# A helical minibinder against a hydrophobic patch of β-strands

A binder for this zinc-ribbon domain-containing protein, from a Bacteroidales bacterium, has to cover strands and loops rich in aromatic and branched aliphatic side chains, with a few polar residues among them. The chemical problem is to bury that greasy surface closely without leaving polar groups unpartnered.

Target sequence: MLVIFGYGHKTNKTDELRQISHCFNCGNDRRWILGKQSTWFTLFFIPVVPVKNEYLEYCPVCGKGNRLSAVEYQNKLNQIV

Starting minibinder, 79 residues: SIIDYNIDLIKAILDGDPDAAKKAAAALRKALDEDDEDDEEAEALKIFGRLLIKAVENGEDDFREGLARVLPKLEEMAQ

Modelled complex:
């Protein structure tokens, strides 16, 4: 029986936050990006379960931002309506 | 067998029953702890099983599409 598996499949989900934030790195006032970067375990080339999730928010102009906990991410995601 | 425990957990996750998923995850964890097979195919299924258990325990639910796609392949393997 041949089982094909892997660890390296990546996805990146982004959403635009509603609130305008000031970026102290570049000085621009923008709606920041809320990001979820996932690395997946694959079976038969199918992404079946995450190995790792990373959460962040960042300025869309310069990319400077903050890492978020899963709870912080979910709270911010829930505020995007 | 490990594959059967994986299948049971996948079905509980896809049914959307959190209590059934936790119960199936506990059964899978016990089976994984008692299993002594070490071939490459068994190892892949053990890694998958431990990742599924972790996802259930963390309350993650955004991967059901992949589970639905892989389930028929796993059921064929279990025959």
């Amino acid at each position: 029986m041949l089982v094909i598996f892997g660890y390296g499949h990546k996805t990146n989900k982004t959403d635009e936050l509603r609130q305008i934030s000031h970026c102290f790195n570049c000085g621009n006032d923008r709606r920041w990006i809320l990001g979820k970067q996932s690395t997946w375990f694959t079976l038969f080339f199918i992404p079946v379960v995450p190995v790792k999730n990373e959460y962040l928010e960042y300025c869309p102009v310069c990319g400077k931002g903050n890492r978020l906990s899963a709870v912080e991410y979910q709270n911010k995601l829930n505020q995007i309506v | 067998s490990i594959i059967d425990y994986n299948i049971d957990l996948i079905k509980a996750i896809l049914d959307g029953d959190p209590d059934a998923a936790k119960k199936a995850a506990a059964a899978l964890r016990k089976a994984l702890d008692e299993d002594d097979e070490d071939d490459e195919e068994a190892e892949a299924l053990k890694i998958f099983g431990r990742l599924l258990i972790k996802a259930v325990e963390n309350g993650e639910d955004d991967f059901r599409e992949g589970l639905a796609r892989v389930l028929p392949k796993l059921e064929e393997m279990a025959q």

Nothing was measured in a lab; the structures and the effects of the mutations were all computed predictions. Each step mutated the baseline, meaning the best binder so far, and was compared with it.

## Helix 3 and the target's N-terminus

Step 1 was Glu41Asp/Ile47Met, and predicted recognition of the target was better. Glu41 had rested against target Val3, whereas Asp41 also reached target Leu2 and hydrogen-bonded to the Val3 backbone. Met47 kept target Phe41 but gave up Tyr7, and binder Ala44 picked up target Val3. The shorter carboxylate may be better placed to meet the backbone, although neither mutation was tested alone. Both were carried forward.

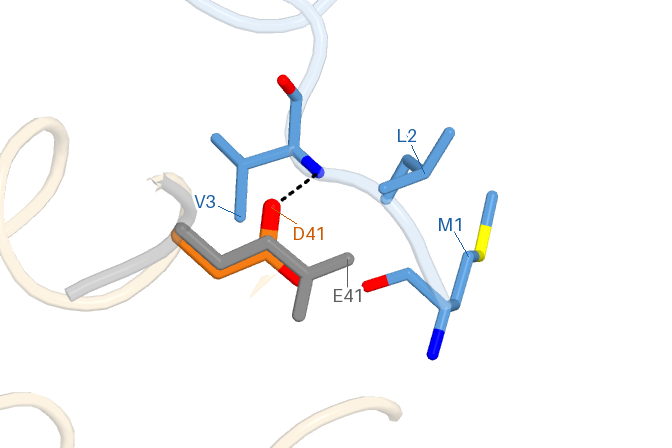
Glu41Asp beside target Met1, Leu2 and Val3, with the old side chain gray, the new one orange and target residues blue. Only one of the repeated predictions is pictured each time, with dashes for its possible hydrogen bonds; the text goes by what most predictions agree on, which may be fewer bonds.

Under Ala44Phe/Phe48Trp, in step 2, the computed affinity fell steeply. Ala44 had sat against target Val3 and Phe5, and Phe48 among target Phe41, Leu43, Val48 and Val49. The variant could not be placed reliably on the target and was dropped. I suspect there was too little room for the added bulk at one or both positions.

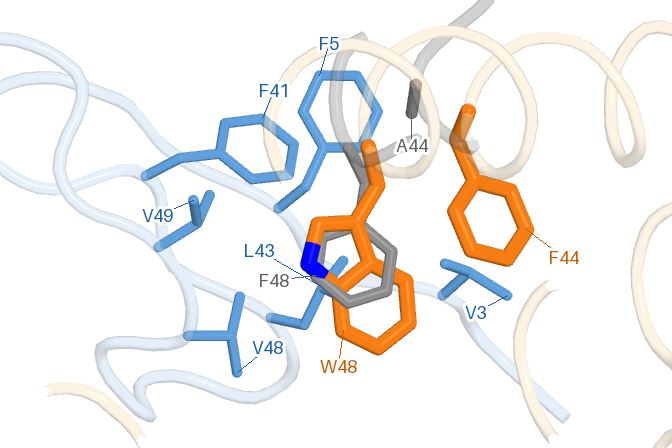
Ala44Phe/Phe48Trp with target Val3, Phe5, Phe41, Leu43, Val48 and Val49.

## The end of helix 3 and the adjoining loop

In step 3, Asn6Glu/Leu52Phe looked like a better binder than the baseline in the prediction. Position 6, on helix 1, had no lasting target contact before or after, and Phe52 lay against target Val49 as the leucine had. In the binder's loop, however, Glu60 gained a salt bridge to target Lys36 and contact with Pro50, while binder Phe63 and Leu67 let go of target Pro50 and Val48, respectively. The larger ring may have shifted the loop, but the credit belongs to the pair, and both entered the baseline.

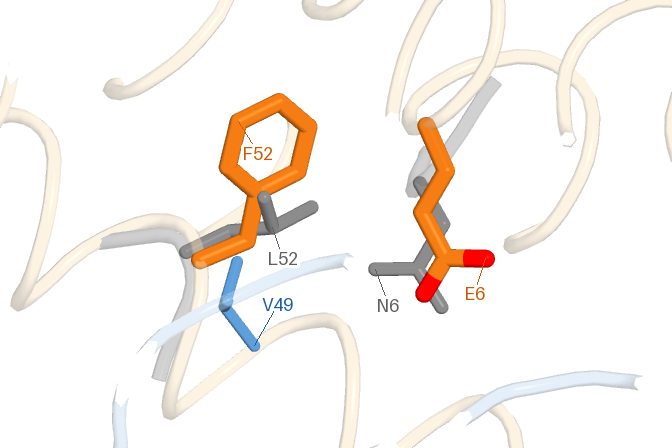
Asn6Glu/Leu52Phe, shown with target Val49.

Relative to that baseline, Phe52Leu/Glu60Lys greatly weakened the modelled association in step 4. The restored Leu52 still met target Val49. Glu60 had paired with target Lys36, leaned on Pro50 and hydrogen-bonded to Asn53, whereas Lys60 only grazed target Pro50, Val51 and Asn53. Putting a positive charge near a target lysine is a plausible cause, though the reversion may have contributed. Neither mutation was kept.

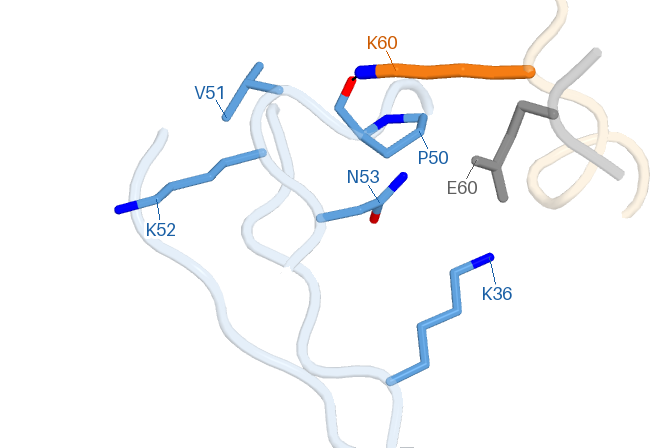
Glu60Lys with target Lys36, Pro50, Val51, Lys52 and Asn53.

Step 5, Glu60Phe alone, was a large predicted loss for binding and was rejected. No trustworthy complex emerged. A phenyl ring can replace neither the salt bridge to target Lys36 nor the hydrogen bond to Asn53, which suggests that this part of the site calls for polar chemistry.

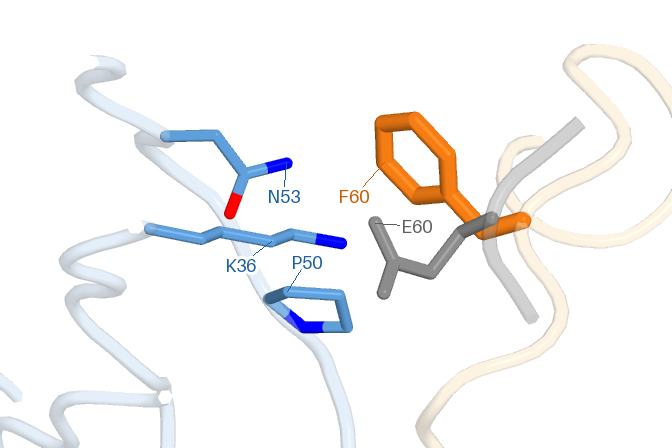
Glu60Phe with target Lys36, Pro50 and Asn53.

## The surface facing the strands

Step 6 was Ala44Ser/Gly66Val, and computed recognition was far poorer. There was no dependable bound structure to inspect. Serine would bring a hydroxyl against the nonpolar target Val3 and Phe5, while valine would add bulk on helix 4, where Gly66 had just brushed target Ile46, Pro47 and Val48. Either could have done the damage, and the baseline stood.

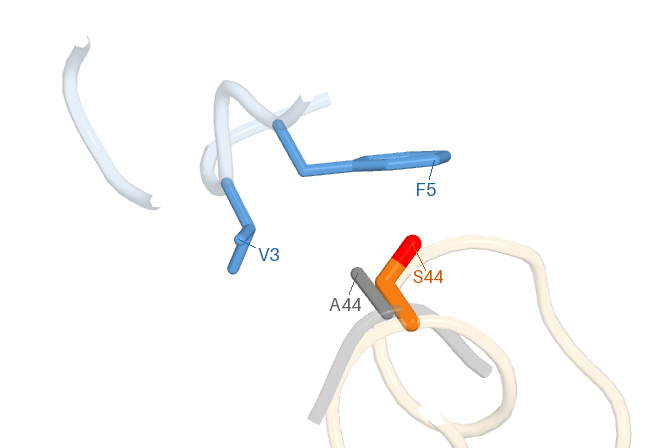
Ala44Ser with target Val3 and Phe5, the variant superimposed on the earlier design's pose.

With Asp41Asn/Leu51Phe in step 7, predicted affinity dropped sharply. The binder's placement became uncertain, so only the old contacts offer clues. Asp41 had been hydrogen-bonded to the backbone of target Leu2 and Val3, and an amide might serve less well there. Leu51 had fitted against target Phe41, Val49 and Val51, where a rigid ring might crowd its neighbours. The pair was discarded.

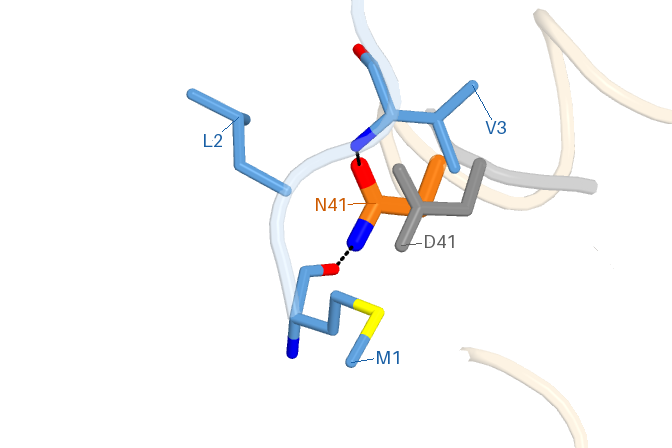
Asp41Asn with target Met1, Leu2 and Val3.

The Leu51Phe/Phe63Tyr variant of step 8 looked, as modelled, like a far worse binder than the baseline and was set aside. Phe63, in the binder's loop, had lain on target Trp40 and Val49, but the variant settled into no convincing arrangement. Leu51Phe was common to this loss and the previous one, which cast suspicion on it without isolating it.

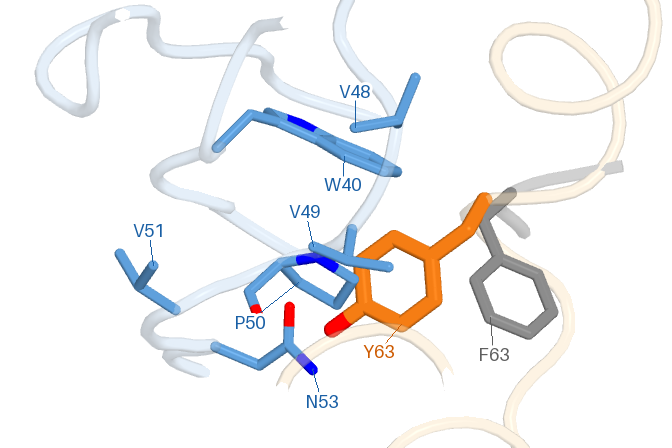
Phe63Tyr with target Trp40, Val48, Val49 and Pro50, the variant superimposed on the earlier design's pose.

In step 9, Ala44Val/Leu74Ile weakened the predicted association relative to the baseline. Val44 kept the alanine's partners, target Val3 and Phe5, and position 74 on helix 4 traded a glancing contact with target Phe44 for one with Leu43. Binder Phe63 moved from target Val49 to Pro50. These contacts do not clearly explain the loss, although both new residues are β-branched and may suit a helix less well. Neither was retained.

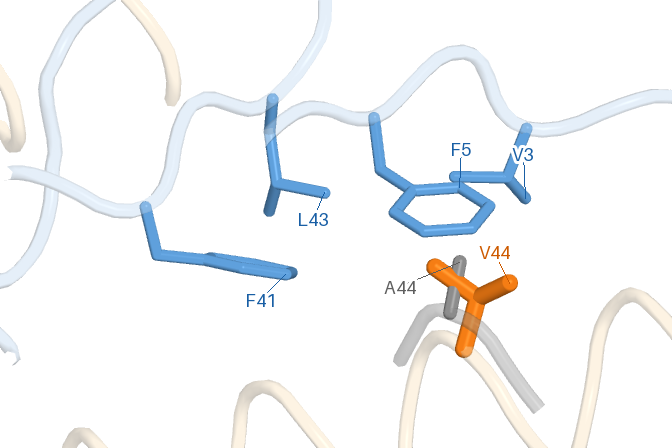
Ala44Val with target Val3, Phe5, Phe41 and Leu43.

## The loop and its flanking helices

Step 10, Ala21Thr/Phe63Tyr, was predicted to be roughly neutral for binding, so the baseline stayed. Position 21, on helix 2, made no persistent contact in either form. Tyr63 kept target Trp40 and Val49 and added Val48, while binder Asp62 came against target Trp40. The extra contacts brought no apparent benefit.

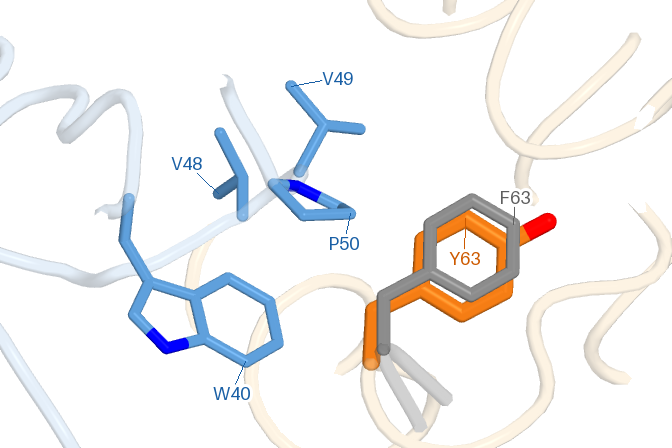
Phe63Tyr with target Trp40, Val48, Val49 and Pro50.

In the Glu40Leu/Asp62Tyr variant of step 11, modelled recognition was much poorer. Neither residue at position 40, on helix 3, engaged the target steadily. Asp62 had formed a salt bridge with target Lys36, whereas Tyr62 merely skimmed target Trp40, Val48, Val49 and Pro50. Binder Asp61 took over Lys36 and binder Phe63 made a backbone hydrogen bond to target Val48, but Glu60 lost its hold on target Lys36 and Pro50. The rearranged loop was apparently a poor substitute, and the variant was dropped.

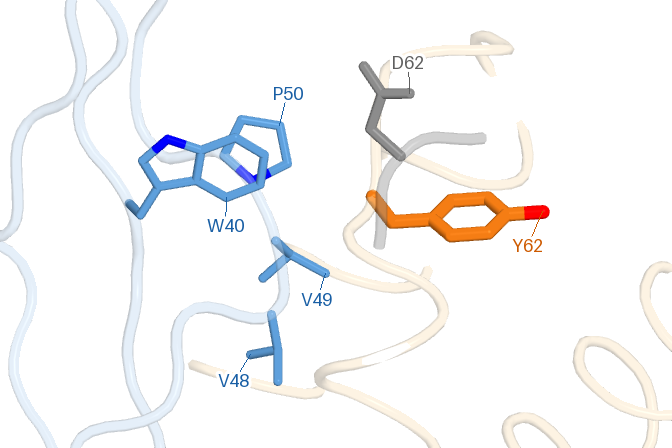
Asp62Tyr with target Trp40, Val48, Val49 and Pro50, the old binder superimposed on the new pose.

Under Phe63Tyr alone, in step 12, the computed affinity hardly moved, and the mutation was not adopted. Tyr63 covered target Trp40 and Val49 as the phenylalanine had, so the hydroxyl seemed to be tolerated. That points to Leu51Phe as the likely cause in step 8. Binder Asp41 also lost its hydrogen bond to target Leu2, at no evident cost.

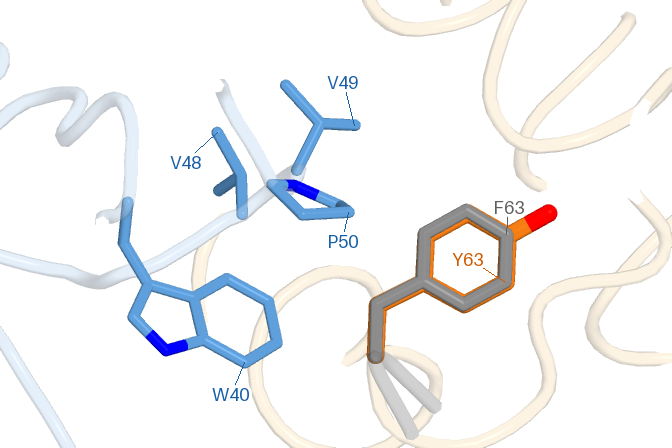
Phe63Tyr beside target Trp40, Val48, Val49 and Pro50.

Step 13, Ala44Gly/Glu60Tyr, looked like a worse binder than the baseline in the prediction and was not kept. Without the methyl group, Gly44 scarcely reached target Val3 and Phe5, and nearby binder Asp41 lost its hydrogen bonds to the target backbone. Tyr60 retained target Pro50 but not Lys36 or Asn53. Looser packing and missing polar contacts could each have contributed.

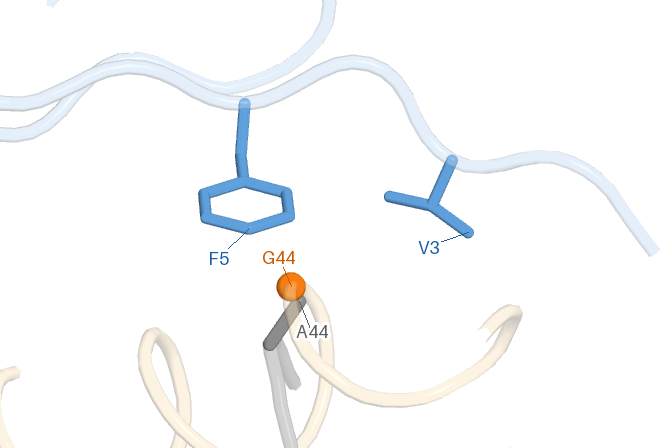
Ala44Gly with target Val3 and Phe5.

In step 14, Glu40Ala left the predicted association about where it was, and the baseline was unchanged. The glutamate had no steady partner, and the alanine only brushed target Met1. This charge therefore seemed dispensable, making Asp62Tyr the likelier culprit in step 11, although leucine at position 40 was never tested alone.

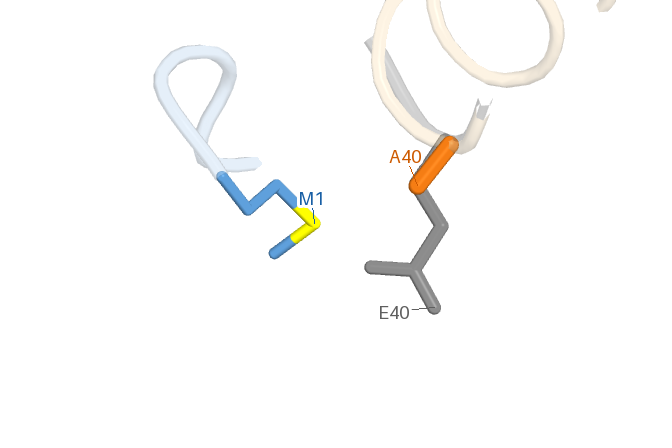
Glu40Ala with target Met1.

Step 15, Glu60Thr/Arg69Tyr, was a large computed loss for binding and was rejected. Thr60 stayed on target Pro50 without engaging Lys36 or Asn53, while Tyr69, on helix 4, lay against target Ile46 as the arginine had. Binder Leu51, Phe52 and Phe63 all came away from target Val49. Losing the carboxylate may have loosened the neighbouring packing, but Tyr69 cannot be excluded.

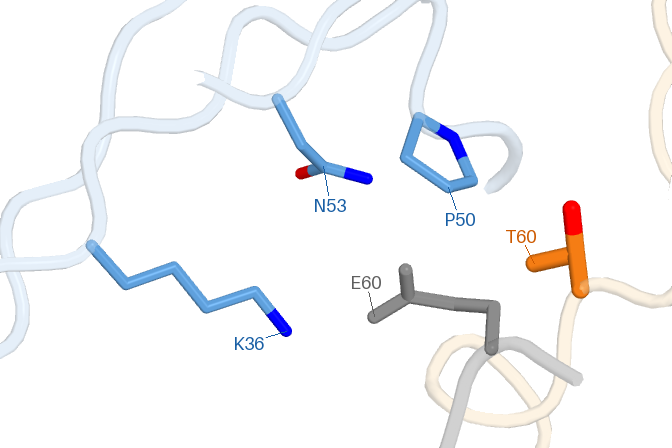
Glu60Thr with target Lys36, Pro50 and Asn53.

## Helix 1

Step 16 was Asp8Asn, and predicted recognition of the target was better, so it joined the baseline. Neither side chain made a lasting contact with the target, but binder Asp62 gained a salt bridge to target Lys13. The effect was presumably indirect, and the contacts do not show how it arose.

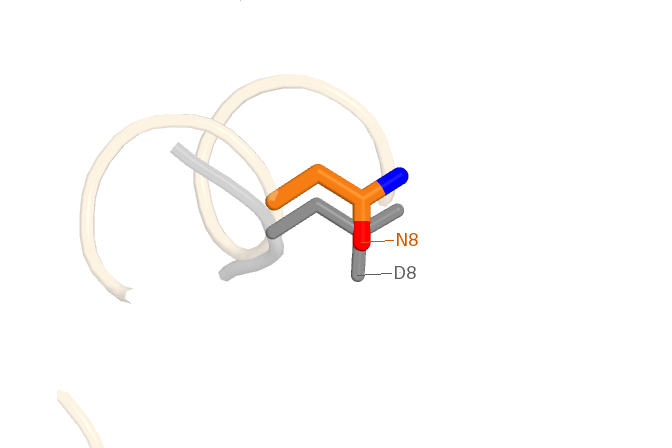
Asp8Asn, with no target residue close enough to be drawn.

## The whole interface

The best design overall carried Asn6Glu/Asp8Asn/Glu41Asp/Ile47Met/Leu52Phe. It was predicted to bind far better than the starting design, with a confidently modelled interface.

Final sequence: SIIDYEINLIKAILDGDPDAAKKAAAALRKALDEDDEDDEDAEALKMFGRLFIKAVENGEDDFREGLARVLPKLEEMAQ

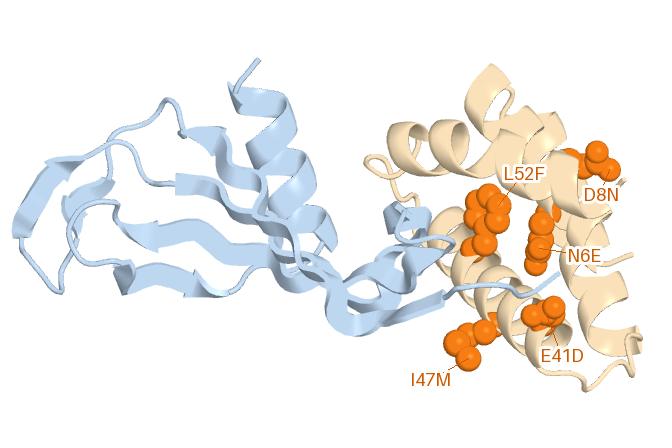
The final complex, with the target pale blue, the binder pale orange and the side chains that differ from the start as orange spheres.

The predictions favor a closely fitted hydrophobic centre. On helix 3, Met47, Phe48, Leu51 and Phe52 together covered target Phe41, Leu43, Val48, Val49 and Val51. On helix 4, Leu67, Arg69, Val70, Lys73 and Met77 extended the cover over target Phe44, Ile46 and their neighbours. Binder position 63 accepted either phenylalanine or tyrosine against target Trp40. Alanine appears to suit binder position 44, since every variant with a smaller, larger or more polar residue there fared worse, though each carried a second mutation.

Around that centre, the predictions favor carboxylates: Asp41 against the target's N-terminal backbone, Glu60 facing target Lys36 and Asn53, and Asp62 pairing with target Lys13 and Lys36. The case is firmest for Glu60, where every replacement accompanied a predicted loss, including one made alone. The changes to avoid appear to be removing those loop charges and forcing larger rings into binder positions 44, 48 or 51.